Scientist: The target is an SMI1/KNR4 family protein from Bacillota: MFEDLDKFIAENPEEVLVTGGWTDDKVSELEKQLGIAFREEVKIFMRKYGVLMGYGVEIAACGRNGYSRFVEATLRFRKNGLEKKYIVIEGDGELAYCLNNETGEIVNWGLDNLEVYPEAGSLESFVLAQLEEGKMNW

The starting nanobody, numbered sequentially along the chain, is: QVQLQESGGGLVQPGGSLRLSCAASGTLSTRGWIGWYRQAPGKERELVASILSGGDIYYAESVEGRFTISRDNVKNTLYLQMNSLKPEDTAMYYCRDNWRRSWGQGTQVTVSS

Modelled complex:
């Protein structure tokens, strides 16, 4: 899983940083904080990459210091009405890119209209699209 | 753009210590990462230590427990404290500010009897 992302990382070793993954215990602690069981690909991302950065992109699934933007952002957007099935993986104060924990698809959700729009078919394809766009504009 | 200049390299015996400094001509970035890379003869340049956005610190497995990265935002300086040095740590060491796309020119560290 994540074969295309692994290839991108290997081809861009000076420009893409991954911190490396964490234990199942740490992943379970983050599940407890959100009150949901993560999809297998989310857990694999956290264990395999942790924090992935490059070309202006930062996907902070699970950092070595215990910080998870997935958790922090998800809780913040839930206060504004985001449904519990969504995990925020990237965004700003008004727009969230979310993994649908039931389907594995990526959607965007905004405070301006509170509607869900398709974004990507998978976590991998979303992260790759972000990195490829970032690389093109770097 | 920020200019980066490394110093503090030299010849040291195995088991010794060195402290590398990276002086920046302006404010070191708090986005992306700021870090130390090294390149040994015949090898690719590798990241050995970094401070990420948000403050998290990453070390390569080969140096974890022996090297300590830190920054001084008043002096705009990044440091690498290298303890328990081994011959395999022999390399040119480079400072990098990823967000500002800046590299230093490098400082040589040689660990030899």
């Amino acid at each position: 899983m994540f074969e295309d992302l692994d290839k991108f990382i290997a081809e861009n070793p000076e420009e893409v940083l991954v911190t490396g993954g964490w234990t199942d215990d740490k992943v379970s602690e983050l599940e407890k904080q959100l009150g949901i069981a993560f999809r297998e690909e989310v857990k694999i991302f956290m264990r395999k990459y942790g924090v992935l950065m490059g070309y202006g992109v930062e996907i902070a699934a699970c950092g070595r210091n215990g910080y998870s933007r997935f958790v922090e952002a998800t809780l913040r957007f839930r206060k504004n009405g985001l449904e519990k099935k969504y995990i925020v993986i990237e965004g700003d104060g008004e727009l969230a890119y979310c993994l649908n924990n039931e389907t594995g698809e990526i959607v965007n959700w905004g405070l301006d209209n509170l509607e869900v729009y398709p974004e990507a078919g998978s976590l991998e394809s979303f992260v790759l699209a972000q990195l490829e766009e970032g690389k093109m504009n770097w | 753009q920020v200019q980066l200049q490394e110093s503090g390299g030299g010849l040291v015996q195995p088991g010794g210590s060195l402290r590398l400094s990276c002086a920046a001509s302006g404010t070191l970035s708090t986005r992306g990462w700021i870090g130390w890379y090294r390149q040994a003869p015949g090898k690719e340049r590798e990241l050995v230590a970094s401070i990420l956005s948000g403050g998290d610190i990453y070390y390569a497995e080969s140096v974890e427990g022996r090297f300590t990265i830190s920054r001084d935002n008043v002096k705009n300086t990044l440091y690498l404290q290298m303890n328990s040095l081994k011959p395999e740590d022999t390399a040119m060491y480079y400072c990098r500010d990823n967000w500002r796309r800046s590299w230093g020119q490098g400082t040589q560290v040689t660990v030899s009897s």

Colleague: All structures and outcomes here are computed predictions, untested by experiment.

Scientist: True or false: G32→R/R101→T would cost the binder some binding.

Colleague: True, the predicted loss is large. G32 in CDR1 grazes target M53, and R101 in CDR3 rests against target W138. Arginine may crowd the first site, while threonine may fall short at the second. The mutant cannot be placed reliably, so these are inferences from the starting structure.

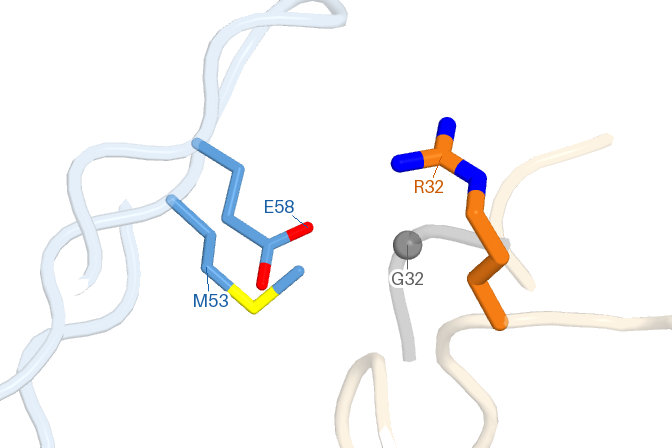
G32→R near target M53 and E58, overlaid on the earlier pose, with the old side chain gray, the new orange and target residues blue. The close-ups each come from a single predicted structure, whose polar contacts are dashed; a bond that most other predictions lack is treated as absent in the text.

Scientist: How would you describe the impact of W33→I/Y59→E?

Colleague: Strongly negative, most likely. W33 in CDR1 spans target E15, L17 and M53, a surface isoleucine probably cannot cover. Y59 in CDR2 only brushes target R64. Glutamate could in principle pair with that arginine, but no dependable binding arrangement emerges.

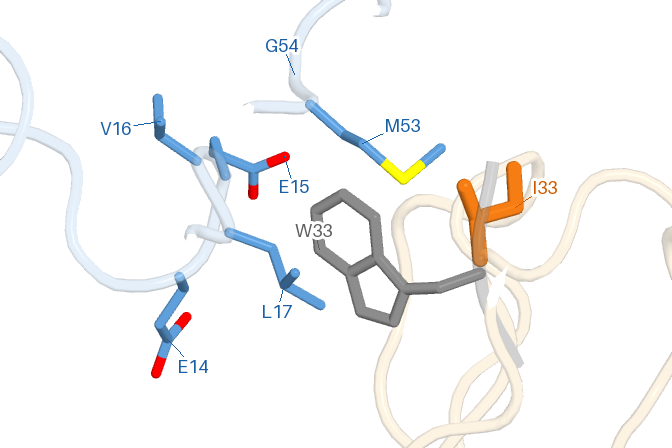
W33→I on the earlier pose, near target E15, L17 and M53.

Scientist: What's the effect of D56→V/Y58→L or two?

Colleague: Sharply negative, as modelled. In CDR2, D56 nestles against target R64 and N65 and hydrogen-bonds to their backbone, while Y58 lies on target T19. Valine's side chain cannot hydrogen-bond, and leucine lacks a flat ring. Either could matter.

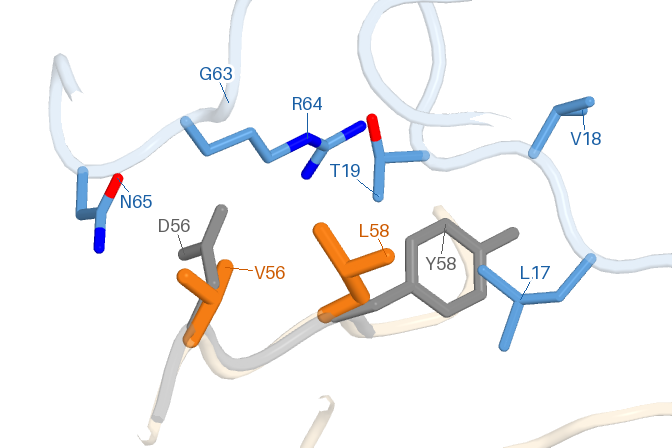
D56→V/Y58→L on the earlier pose, near target T19, R64 and N65.

Scientist: Does binding get worse or better with Y58→L/R96→N?

Colleague: Much worse, most likely. R96 in CDR3 forms a salt bridge with target E15 and a hydrogen bond to the backbone of target E14. Asparagine is neutral and probably too short to do both. The ring at 58 goes too, so neither substitution can be singled out.

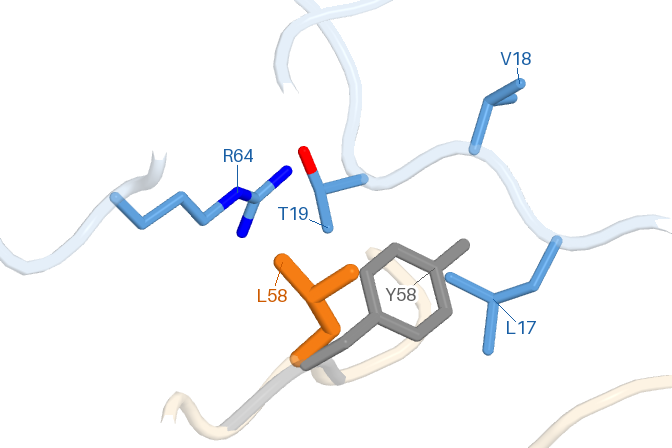
Y58→L on the earlier pose, near target L17, T19 and R64.

Scientist: Is I34→V/Y58→F expected to enhance or reduce affinity?

Colleague: It is expected to enhance it, and this mutant becomes the current lead. Position 34 in CDR1 makes no lasting target contact with either residue. F58 lies on target T19 as tyrosine did, suggesting the hydroxyl is dispensable. Binder E64 loses its framework salt bridge to target R64, so the contacts leave the gain unexplained.

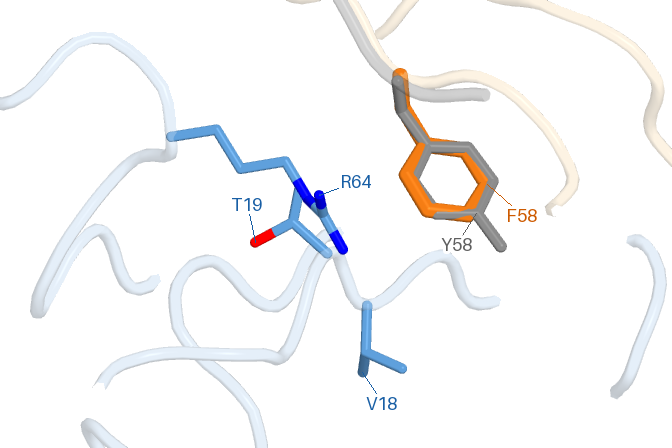
Y58→F beside target V18, T19 and R64.

Scientist: Classify binding with S50→N/F58→V as increased, decreased or unchanged.

Colleague: Greatly decreased from the current lead, by prediction. S50 in CDR2 just reaches target L17, where a larger polar group may fit poorly. Valine also removes the ring over target T19. Together with the leucine mutants, this suggests that 58 prefers an aromatic residue.

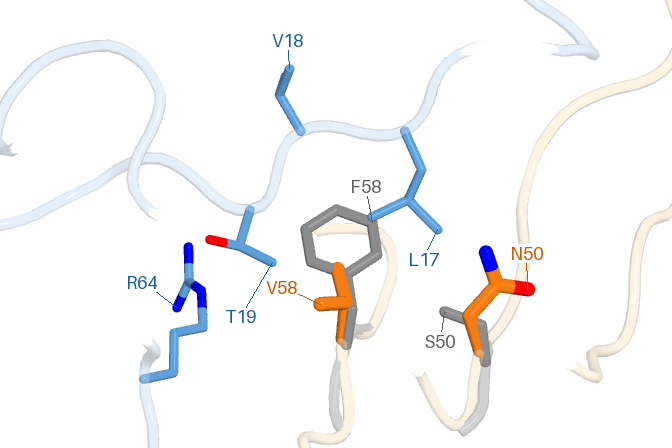
S50→N/F58→V on the earlier pose, near target L17 and T19.

Scientist: True or false: W33→F/W99→Y would weaken binding.

Colleague: True, and severely, in the prediction. In the current lead, W33 covers target E15, L17 and M53, and W99 in CDR3 leans on target G56 and W138. Both replacements are aromatic but smaller, so a ring alone may not suffice at one or both sites.

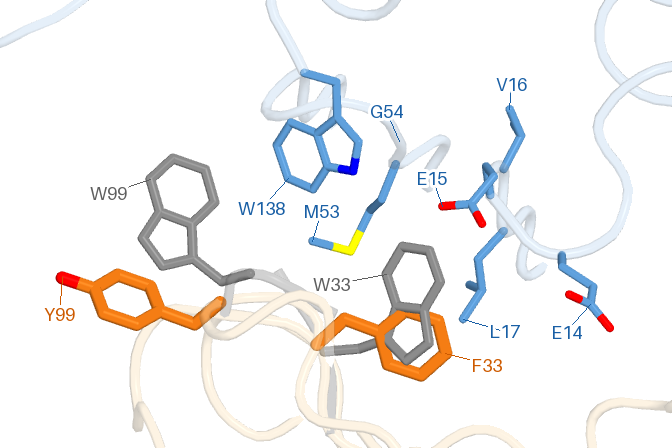
W33→F/W99→Y on the earlier pose, near target E15, L17, M53 and W138.

Scientist: What impact would G32→Y/W99→H have?

Colleague: A very negative one, most likely. Tyrosine adds bulk beside target M53 and may restrict a backbone that glycine leaves flexible. Histidine offers target G56 and W138 a smaller, more polar face than tryptophan.

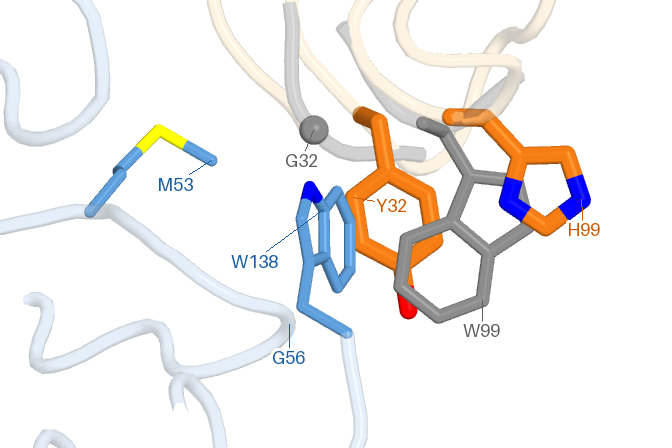
G32→Y/W99→H on the earlier pose, near target M53, G56 and W138.

Scientist: Briefly, what's the effect of W33→L/S53→Y?

Colleague: Heavily negative, as computed. S53 in CDR2 hydrogen-bonds to target E58. Tyrosine also has a hydroxyl, but holds it much farther out, probably spoiling that geometry. Meanwhile, leucine at 33 offers less surface to target L17 and M53.

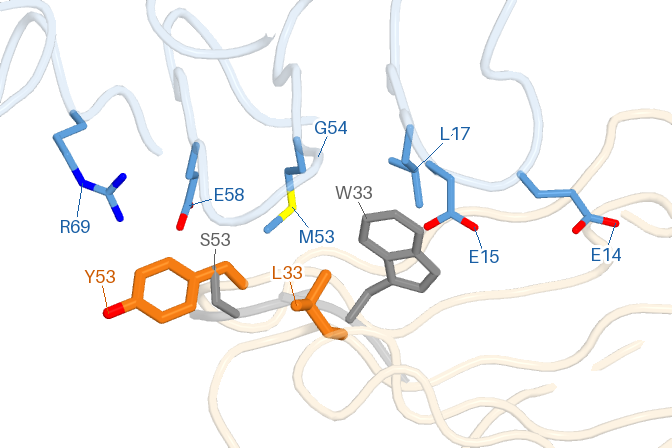
W33→L/S53→Y on the earlier pose, near target L17, M53 and E58.

Scientist: Is binding worse or better with G32→Y/W33→G?

Colleague: Far worse, most likely. Glycine strips away the side chain covering target E15, L17 and M53. A ring one position earlier apparently cannot stand in, perhaps because it points elsewhere.

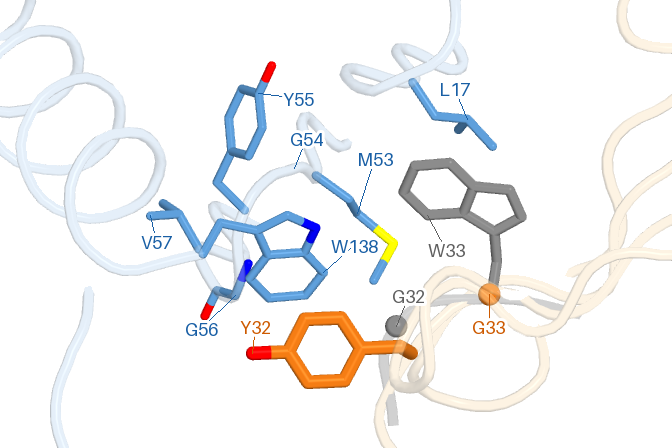
G32→Y/W33→G on the earlier pose, near target L17, M53 and G54.

Scientist: Should W33→F/D56→E enhance or reduce affinity?

Colleague: A large reduction is expected. Glutamate keeps the charge, but its extra carbon could misalign the hydrogen bonding to the backbone of target R64 and N65. The smaller ring at 33 could equally be responsible.

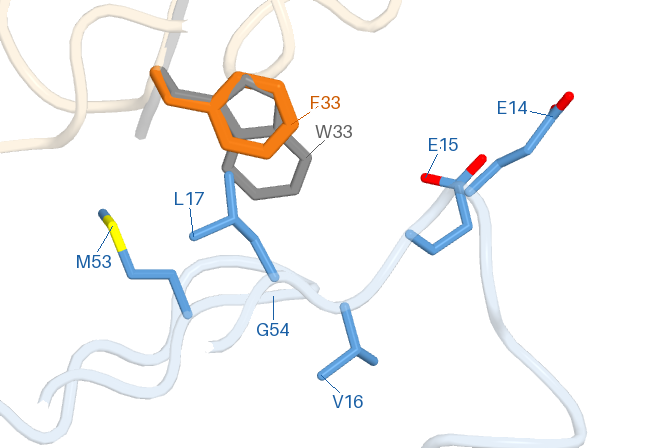
W33→F on the earlier pose, near target E15, L17 and M53.

Scientist: Is binding increased, decreased or unchanged with S50→N/D56→N?

Colleague: Predicted binding is greatly decreased. N56 keeps aspartate's size but loses the charge beside target R64, and trades an acceptor oxygen for a donor group. N50 may again crowd target L17, so the two effects cannot be separated.

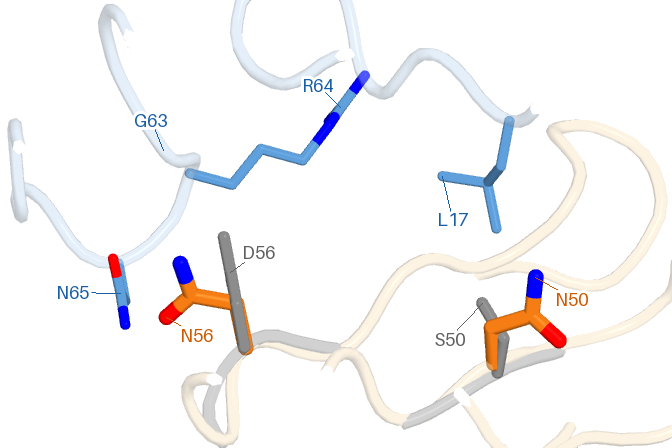
S50→N/D56→N on the earlier pose, near target L17, R64 and N65.

Scientist: True or false: R96→Q/R101→N would cost binding.

Colleague: True, a large loss is predicted. Glutamine at 96 can hydrogen-bond but cannot form the salt bridge with target E15. Asparagine at 101 lacks the long chain and flat, charged tip that suit a tryptophan such as target W138.

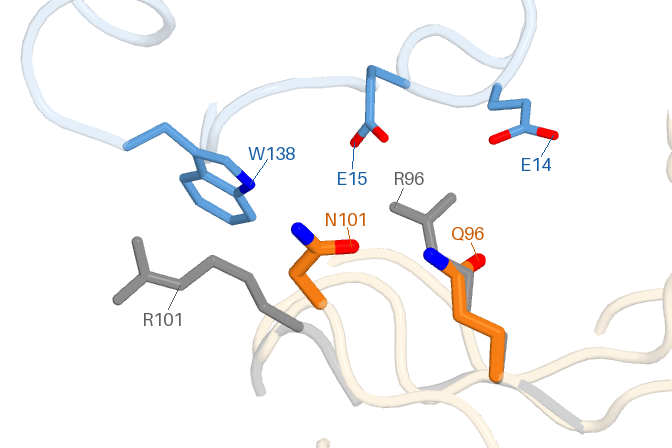
R96→Q/R101→N on the earlier pose, near target E14, E15 and W138.

Scientist: How would you describe the impact of L52→R/G54→R?

Colleague: Strongly negative, most likely. L52 in CDR2 sits on target L17 and M53, a hydrophobic patch where burying a charge is probably costly. Binder G54 skims target N65, and arginine there may crowd or distort the loop.

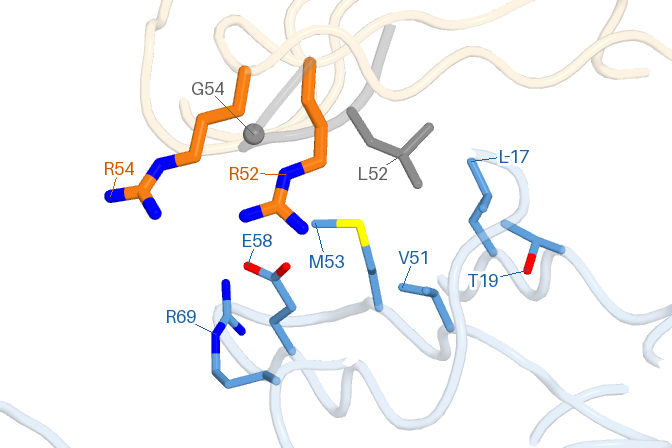
L52→R/G54→R on the earlier pose, near target L17, M53 and E58.

Scientist: What's the effect of R31→K/R100→E, in short?

Colleague: Strongly positive, by prediction, making this the current lead. Neither position 31 in CDR1 nor 100 in CDR3 touches the target consistently, before or after. Lysine keeps one charge and glutamate reverses the other. They might influence loop shape, but the contacts do not explain the gain.

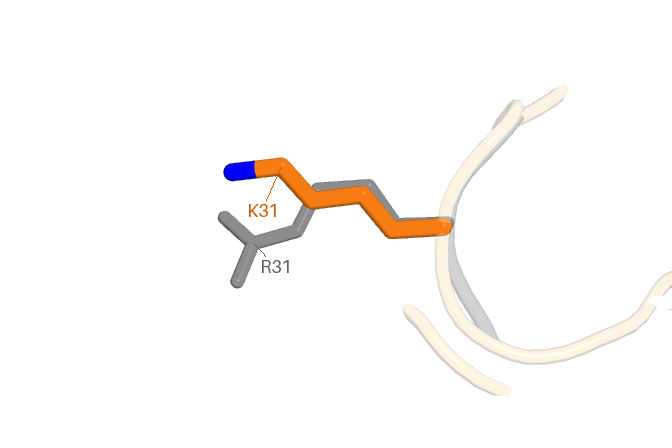
R31→K, with no target residue close enough to be drawn.

Scientist: Which design is best overall?

Colleague: That last mutant, carrying R31→K/I34→V/Y58→F/R100→E. It is predicted to bind far better than the start, with a confidently modelled interface. Its sequence is: QVQLQESGGGLVQPGGSLRLSCAASGTLSTKGWVGWYRQAPGKERELVASILSGGDIFYAESVEGRFTISRDNVKNTLYLQMNSLKPEDTAMYYCRDNWERSWGQGTQVTVSS

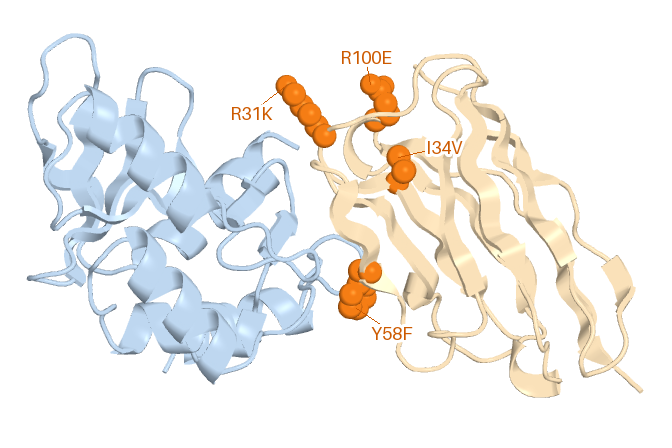
The final complex, with the target pale blue, the binder pale orange and side chains differing from the start as orange spheres.

Scientist: So what does this target want from a binder?

Colleague: The predictions favor hydrophobic cover for target L17 and M53, supplied by the broad W33 and by L52, with framework L47 also on L17. They favor an aromatic residue at 58, where phenylalanine in the final design meets target T19 and R64.

Around that core, the target's acidic E14 and E15 pair with binder R45 and R96, and binder W103 lies against E14. The small S53 hydrogen-bonds to target E58, the short, acidic D56 engages the backbone of target R64 and N65, and R101 rests on target W138.

The predictions argue against shrinking the aromatics at 33, 58 or 99, adding bulk at 32, 50, 53 or 54, charging 52, or replacing D56, R96 or R101. Since every substitution comes paired, each warning is tentative. Both predicted gains preserve the chemistry of the contacting side chains and include changes at positions with no regular target contact.